# Designing a minibinder against a Myxococcales FixH family protein

The surface covered by the binder lay mainly on the strands of a FixH family protein from Myxococcales, taking in neighbouring loops and a stretch near the N-terminus. It mixed greasy side chains with polar and charged ones. All structures and binding effects described here were computed, not measured in a laboratory.

Target sequence, possibly one domain of the protein: MASHRLPSLACTLPLAFAAALGLGCDGNGEDDAMDAGSDDGLRMCDQETRADDFAVDLSKMGERYVTTIVDAMPAEPTRGDNTWTVRLTDGSGAPVEGIAIDVKPWMPDHGHGTSVEEQVTEMGDGEYMFTPLNLHMAGYWEITLELTDAAGELDTVMFAVCVD

Starting sequence of the 90-residue minibinder: MSEEMLIEIIVRYIVFKLRKDPELLRAVRKGGGELTLIIIIEKDEDGKIEIRYKYEGSDEEYVVEAKDYEEFQKKMFKILDEFMEKVKKQ

The predicted pose of the binder on its target:
């Protein structure tokens, strides 16, 4: 038995509602705390007019489905990794299950996306989570969701965000 | 799959269940707003994933296996569902 694997995740998670949960249970003793926050009040995105007013309950209507943001961590999109949960509903408001989602982040001003591929997880009740949504460069991003049903029919929506 | 991504999946699934299940939310509040489940996840050289988990206060450890990440997610959510049902019955 030459393979000796360290446990990758052993954590007690205290859950407080209205979560200001910073997960501080990594055991490596090193903190990747990049305090890269803008502290002078001048932000690149303050002048951006193309971005959506991103928040929980933001919705986009496609040809067949309405896609609604129901959870986001962090609550405002950030440069780096984001986790979004969306809910898909049909024209009657019923949850839509079994959709294959392809998430395509793109920066039109720079002509590129991200090389980090997200994992899409179907949680039930028409909800789908994607993580990590990697927005590695500051600026304006178009996040296109390609929604493919079991019959192979395609629908699309796009969420526009700007990250500092 | 990074360790951070696995943690995020687990946490976001629990948040999803709390949003959908008022009885679960009440049970968590009755218990002081804290949930404890010990989970160890290991991946071998062939990509097979092993999930070991243990409830707080129990000596008994449970083990399940998954052949890939798709099976892992299904089994992890089942483990979390069972845990949350136990919380509701306390």
């Amino acid at each position: 038995m030459a393979s000796h694997r360290l446990p990758s995740l052993a954590c007690t998670l205290p859950l407080a509602f209205a979560a200001a949960l910073g997960l501080g249970c990594d055991g490596n003793g090193e903190d990747d705390a990049m305090d890269a926050g803008s502290d002078d009040g001048l932000r690149m995105c303050d002048q951006e007019t193309r971005a959506d007013d991103f928040a929980v309950d933001l919705s986009k209507m496609g040809e067949r489905y309405v896609t609604t943001i129901v959870d986001a961590m962090p609550a405002e999109p950030t440069r780096g990794d984001n986790t979004w949960t969306v809910r898909l509903t049909d024209g009657s408001g019923a949850p839509v299950e079994g959709i294959a989602i392809d998430v395509k982040p793109w920066m039109p001003d720079h002509g590129h996306g991200t090389s980090v591929e997200e994992q899409v997880t179907e949680m039930g009740d028409g909800e789908y989570m994607f993580t990590p949504l990697n927005l590695h460069m500051a600026g304006y991003w178009e996040i296109t969701l390609e929604l493919t049903d079991a019959a192979g029919e395609l629908d699309t929506v796009m969420f526009a965000v700007c990250v500092d | 799959m990074s360790e951070e991504m696995l943690i995020e999946i687990i946490v976001r699934y629990i948040v999803f269940k709390l949003r959908k299940d008022p009885e679960l939310l009440r049970a968590v509040r009755k218990g002081g707003g804290e949930l404890t489940l010990i989970i160890i996840i290991e991946k071998d050289e062939d990509g097979k994933i092993e999930i070991r988990y243990k409830y707080e206060g129990s000596d008994e450890e449970y083990v399940v296996e998954a052949k890939d990440y798709e099976e892992f997610q299904k089994k992890m959510f089942k483990i979390l569902d069972e845990f949350m049902e136990k919380v509701k019955k306390q």

Each trial made one or more replacements in the working design, meaning the best binder so far, and was compared with it.

## 1. Ile9Val

Ile9, in the binder's first helix, rested against target Met129 and Thr131. Shortening it to valine seemed, in the prediction, to help binding.

Val9 only grazed those residues, but binder Arg12 now packed against target Asp71 and Met73, and binder Lys20 against target Glu127. Binder Phe16 lost contact with target Asp125. The smaller side chain may have let the helix settle more favourably. Val9 entered the working design.

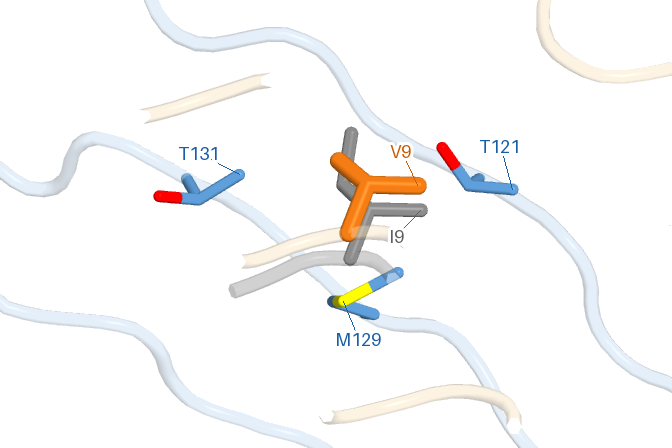
Ile9Val near target Thr121, Met129 and Thr131, with the old side chain gray, the new one orange and target residues blue. Each close-up shows one of several predicted models, with close polar atoms joined by dashes; the text goes by what most predictions agree on, which may be fewer bonds.

## 2. Val15Arg

Val15, further along the first helix, made only light contact with target Phe17 and Asp71. The model suggested that arginine here left affinity far lower than before.

No reliable bound arrangement emerged. Binder Arg12, one turn away, already formed a salt bridge with target Asp71, so a second arginine may have crowded and repelled it. The replacement was dropped.

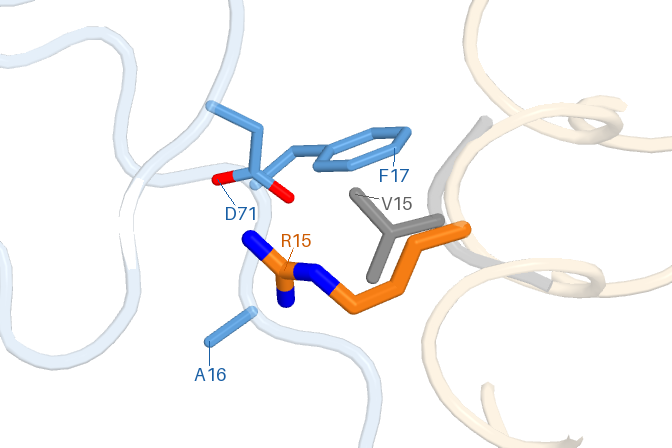
Val15Arg with target Ala16, Phe17 and Asp71.

## 3. Glu8Asp, Arg12Tyr and Phe16Tyr

In the first helix, Glu8 lay against target Thr83, and Phe16 against target Met123, Gly124 and Glu127. Arg12 paired with target Asp71 and touched Met73, Thr83 and Met129. The predicted effect of replacing all three was a large reduction in binding.

The model could not place this variant with confidence. Removing a salt bridge while adding aromatic bulk may have disrupted the helix's fit, though no single replacement could be blamed. None was kept.

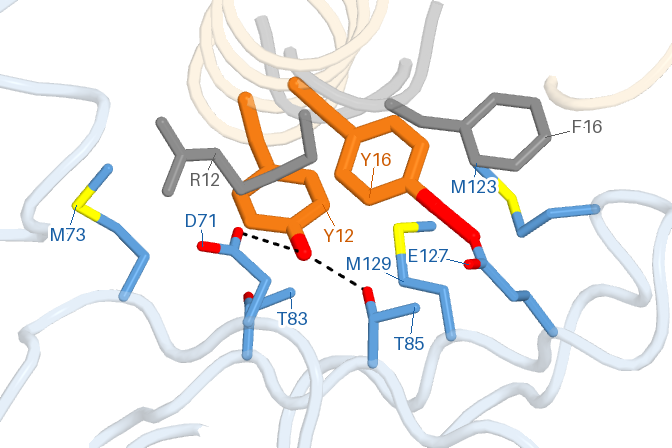
Arg12Tyr and Phe16Tyr with target residues including Asp71, Met73, Met123 and Glu127.

## 4. Met1His, Glu8Trp and Phe16Leu

Met1, at the binder's tip, touched target Gln119, while Glu8 and Phe16 held their places at target Thr83 and around Met123. Introducing these replacements brought a steep decline in predicted binding.

The binder moved: His1 met target Gly91, Trp8 met Val66, and Leu16 met Ala55, Asp57 and Leu58. The salt bridge from binder Arg12 to target Asp71 disappeared. The new side chains together presumably fitted the original site poorly, and the set was discarded.

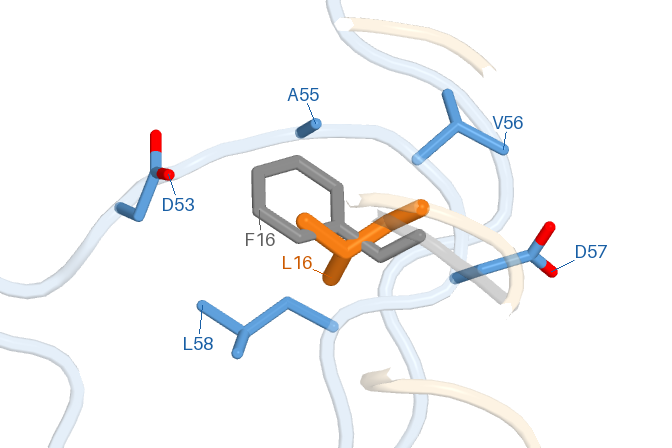
Phe16Leu near target Ala55, Asp57 and Leu58, with the old binder laid onto the new pose.

## 5. Ile7Leu, Val11Ala and Glu42Arg

In the first helix, Ile7 packed against target Leu9 and Val11 brushed target Leu13. Glu42, on the binder's first strand, hydrogen-bonded to target Ser8. In the prediction, these replacements seemed not to matter for binding.

Leu7 kept the contact with target Leu9, Ala11 had no consistent partner, and Arg42 only skimmed target Ser8. Binder Arg12 also packed less against target Asp71. The lost contacts apparently contributed little, and the working design stood.

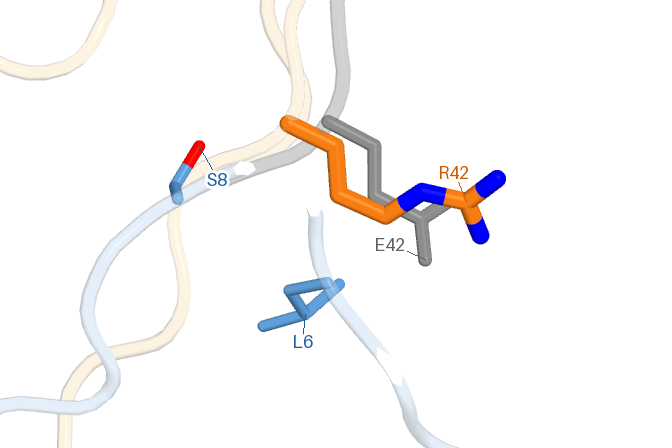
Glu42Arg with target Leu6 and Ser8.

## 6. Glu8Ile, Phe16Leu and Tyr69Phe

Glu8 touched target Thr83, and Phe16 covered target Met123, Gly124 and Glu127. Tyr69, in the binder's third helix, leaned on target Gln119 and hydrogen-bonded to Thr121. The model suggested that the three replacements left affinity much lower.

It found no dependable complex. Phenylalanine lacks tyrosine's hydroxyl, and leucine lacks the flat ring that had covered target Met123, so either loss could have contributed, as could the change at position 8. All were dropped.

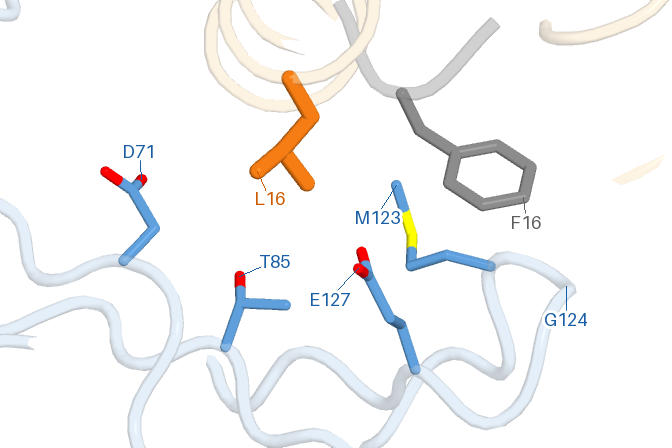
Phe16Leu with target residues including Met123, Gly124 and Glu127.

## 7. Arg19Asn

Arg19, late in the first helix, formed a salt bridge with target Glu127. The computed effect of asparagine, judged against the working design, was a large reduction in binding.

The binder no longer had a well-defined position. Asparagine is short and neutral, so this lone replacement suggested that the acidic target side chain needed a long, positive partner. Arg19 stayed.

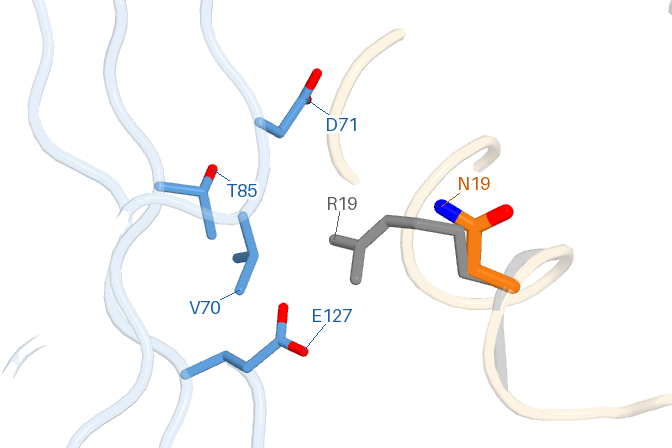
Arg19Asn near target Asp71 and Glu127, with the variant laid onto the earlier design's pose.

## 8. Met5Val, Glu8His and Lys20Tyr

Along the first helix, Met5 touched target Pro132 and Glu8 touched target Thr83. Lys20 formed salt bridges with target Asp125 and Glu127, despite lying near the positive Arg87. Making the three replacements produced a sharp decline in predicted binding.

No convincing placement remained. Tyrosine could not supply lysine's charge to the acidic pair, a plausible cause, although the other replacements were not tested separately. The set was rejected.

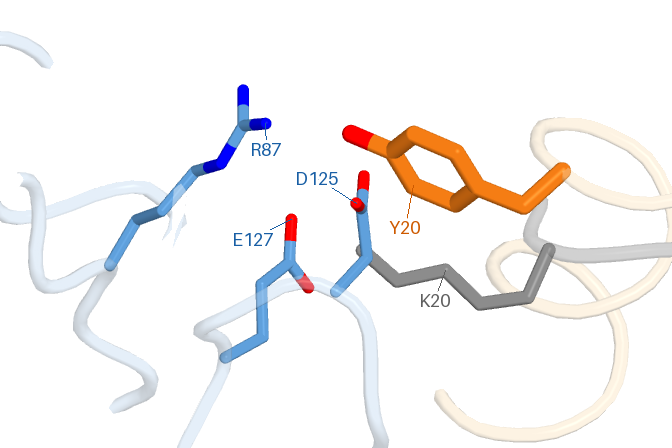
Lys20Tyr with target Arg87, Asp125 and Glu127.

## 9. Glu34Ile

Glu34 sat in a binder loop and had no lasting contact with the target. Isoleucine here seemed to hurt modelled binding.

Ile34 just reached target Leu15, which did not explain the decline. A greasy, branched side chain may simply have suited the loop less well. Glu34 was retained.

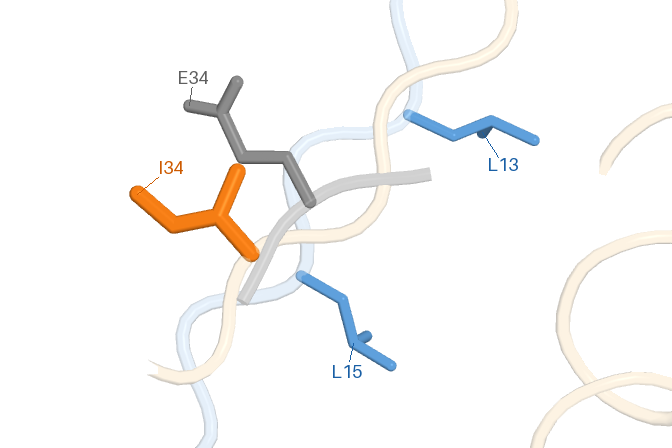
Glu34Ile with target Leu13 and Leu15.

## 10. Arg12Met, Val15Arg and Arg29Glu

Arg12 held the salt bridge to target Asp71 and lay across Met73, Thr83 and Met129. Val15 lightly touched target Phe17 and Asp71, while Arg29, in the second helix, had no regular target partner. The model suggested that these replacements left affinity far higher than before.

Met12 packed against target Asp71, Ala72, Met73, Thr83, Trp84 and Met129. Arg15 took over the salt bridge to target Asp71, joined by binder Arg19, and Glu29 made no stable contact. Binder Glu8 now hydrogen-bonded to target Thr83 and binder Val11 reached target Met73, while binder Glu42 lost its hydrogen bond to target Ser8.

Val15Arg alone had fared badly in trial 2, so its context mattered. Methionine probably suited the partly greasy patch while freeing target Asp71 for Arg15, though the individual contributions were not separated. All three entered the working design.

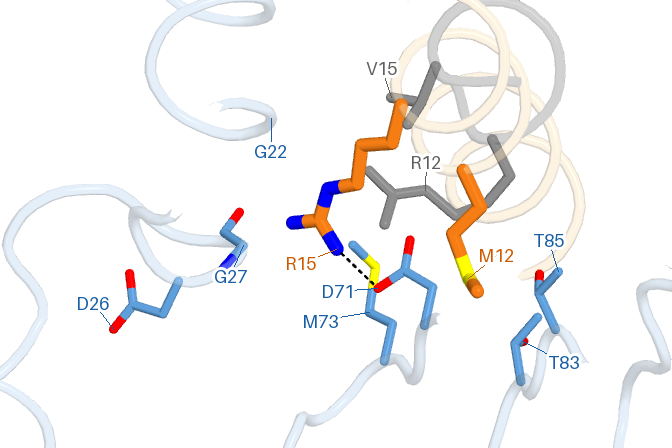
Arg12Met and Val15Arg with target residues including Asp71, Met73, Thr83 and Thr85.

## 11. Met5Glu, Tyr13Met and Phe16Tyr

Met5 now lay against target Asp81 and Pro132. Tyr13, mid-way along the first helix, touched target Met123, as did Phe16, which also covered Gly124 and Glu127. The predicted effect of this set was a reduction in binding.

Glu5 placed a negative charge near target Asp81, and Met13 only brushed target Thr121, Met123 and Met129. Tyr16 kept the ring's contacts and added hydrogen bonds to the backbone of target Met123 and Gly124. Charge repulsion may have outweighed any benefit from those bonds. None was adopted.

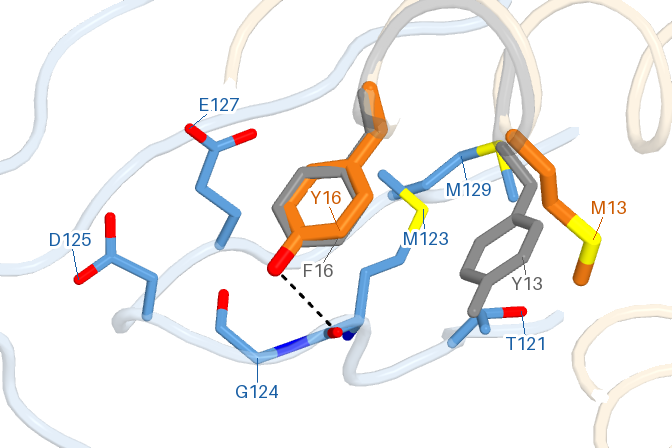
Phe16Tyr and Tyr13Met with target residues including Met123, Gly124 and Met129.

## 12. Arg15Tyr, Phe16Asn and Gln73Leu

Arg15 paired with target Asp71, Phe16 covered the patch around target Met123, and Gln73, in the third helix, touched target Thr121. Introducing these replacements gave a large decline in computed binding.

The model settled on no trustworthy arrangement. Losing both a salt bridge and the ring at position 16 probably undermined the first helix's hold, while the role of Leu73 was unclear. The working design was unchanged.

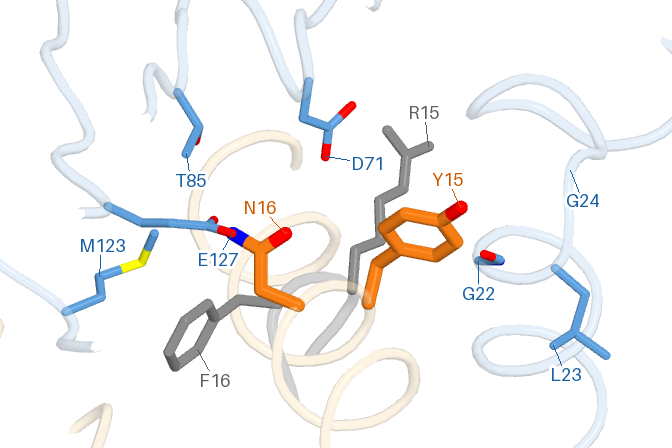
Arg15Tyr and Phe16Asn near target Asp71, Met123 and Glu127, with the variant laid onto the earlier design's pose.

## 13. Glu8Met

Glu8 packed against target Met73 and hydrogen-bonded to Thr83. Methionine here seemed to make no difference to predicted binding.

Met8 touched both target residues, and the binder shifted. Binder Arg15 gained contact with target Met73, but Met12 lost target Trp84 and Arg19 lost its bridge to target Asp71. Added greasy contact may have balanced these losses and that of the hydrogen bond. Glu8 stayed.

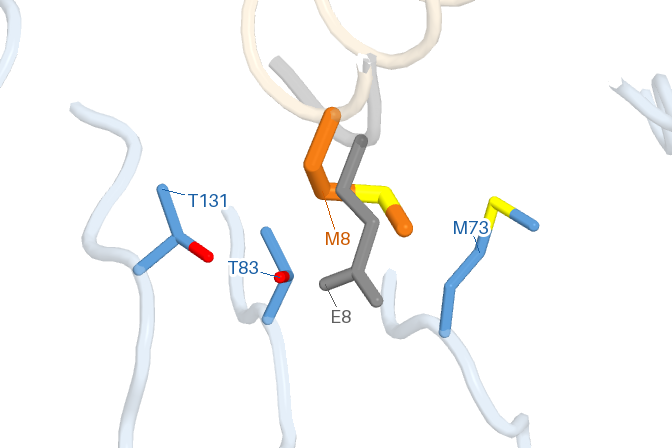
Glu8Met with target Met73, Thr83 and Thr131.

## 14. Tyr13Met

Tyr13 rested on target Met123. The model suggested that methionine alone at this position left affinity about where it was.

Met13 packed against target Met123 and Met129. The binder's position changed, and its Phe77 moved from target Thr121 to Met123. A ring was apparently dispensable here, pointing to the other replacements, or the combination, as the trouble in trial 11. Tyr13 was kept.

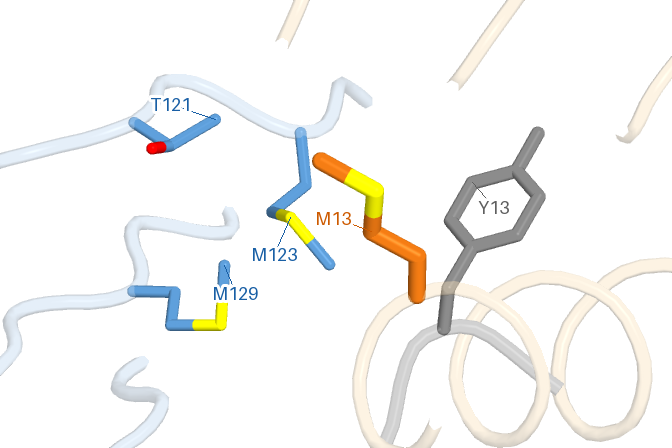
Tyr13Met with target Thr121, Met123 and Met129.

## 15. Met1His, Tyr13Trp and Tyr69His

Met1 touched target Gln119 and Thr131, and Tyr13 touched target Met123. Tyr69 packed against target Gln119 and hydrogen-bonded to Thr121. The modelled effect of replacing them was a reduction in binding.

His1 had no steady partner, while Trp13 stayed on target Met123. His69 hydrogen-bonded to target Gln119 instead of Thr121, which binder Gln73 also left. Binder Glu42 gained a salt bridge with target Arg5, but the looser hold around target Gln119 and Thr121 may have mattered more. The set was dropped.

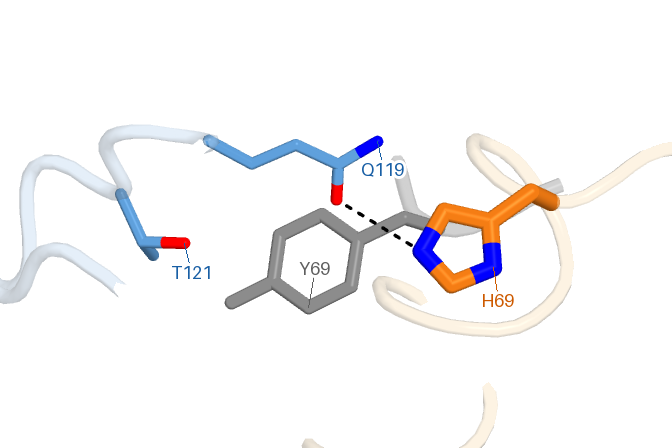
Tyr69His with target Gln119 and Thr121.

## 16. Tyr13Trp

Tyr13's partner was again target Met123. Introducing tryptophan by itself gave no real shift in predicted binding.

Trp13 kept that contact, while binder Met12 lost its touch on target Ala72. The larger ring seemed tolerated, so the decline in trial 15 more likely involved His1 or His69. The replacement was not carried forward.

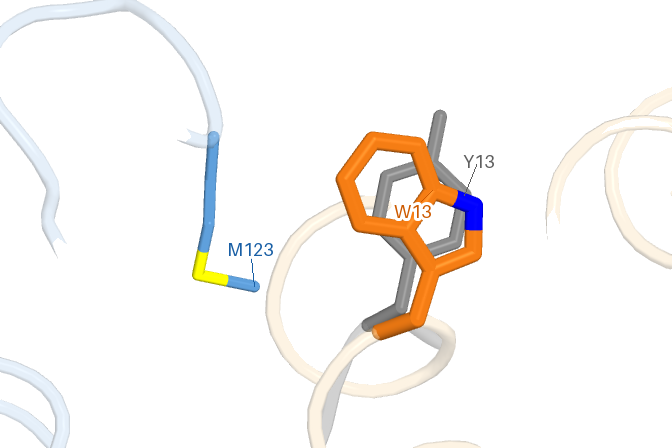
Tyr13Trp with target Met123.

## What the target wanted from a binder

The best design came from trial 10 and carried Ile9Val, Arg12Met, Val15Arg and Arg29Glu. It was predicted to bind far better than the starting design, with a confidently modelled interface.

Final sequence: MSEEMLIEVIVMYIRFKLRKDPELLRAVEKGGGELTLIIIIEKDEDGKIEIRYKYEGSDEEYVVEAKDYEEFQKKMFKILDEFMEKVKKQ

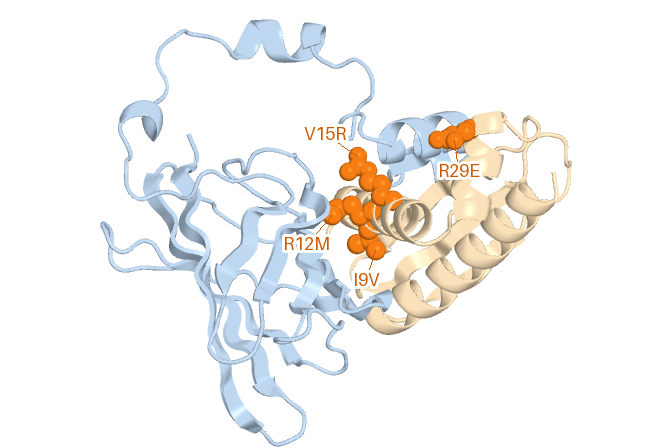
The whole final complex, with the target pale blue, the binder pale orange and side chains differing from the start as orange spheres.

The predictions favored a first helix with greasy side chains in its middle and positive ones towards its end. That meant valine at binder position 9 near target Met129, methionine at 12 across target Met73 and Thr83, and phenylalanine at 16 over target Met123 and Gly124. Binder Arg15, Arg19 and Lys20 complemented the target's acidic Asp71, Glu127 and Asp125. The evidence for Arg19 was direct, whereas Phe16 and Lys20 were only replaced alongside other residues.

Binder Tyr69 and Gln73 added support at target Thr121. Binder Leu37, Ile39 and Ile41 paired through their backbones with target Leu13, Cys11 and Leu9, though no trial replaced them. Position 13 accepted tyrosine, methionine or tryptophan, and position 8 glutamate or methionine.

The predictions argued against a short, neutral residue at binder position 19, isoleucine at 34, and arginines at both 12 and 15. More tentatively, they disfavored an acidic residue at binder position 5 beside target Asp81, and removing the ring at 16.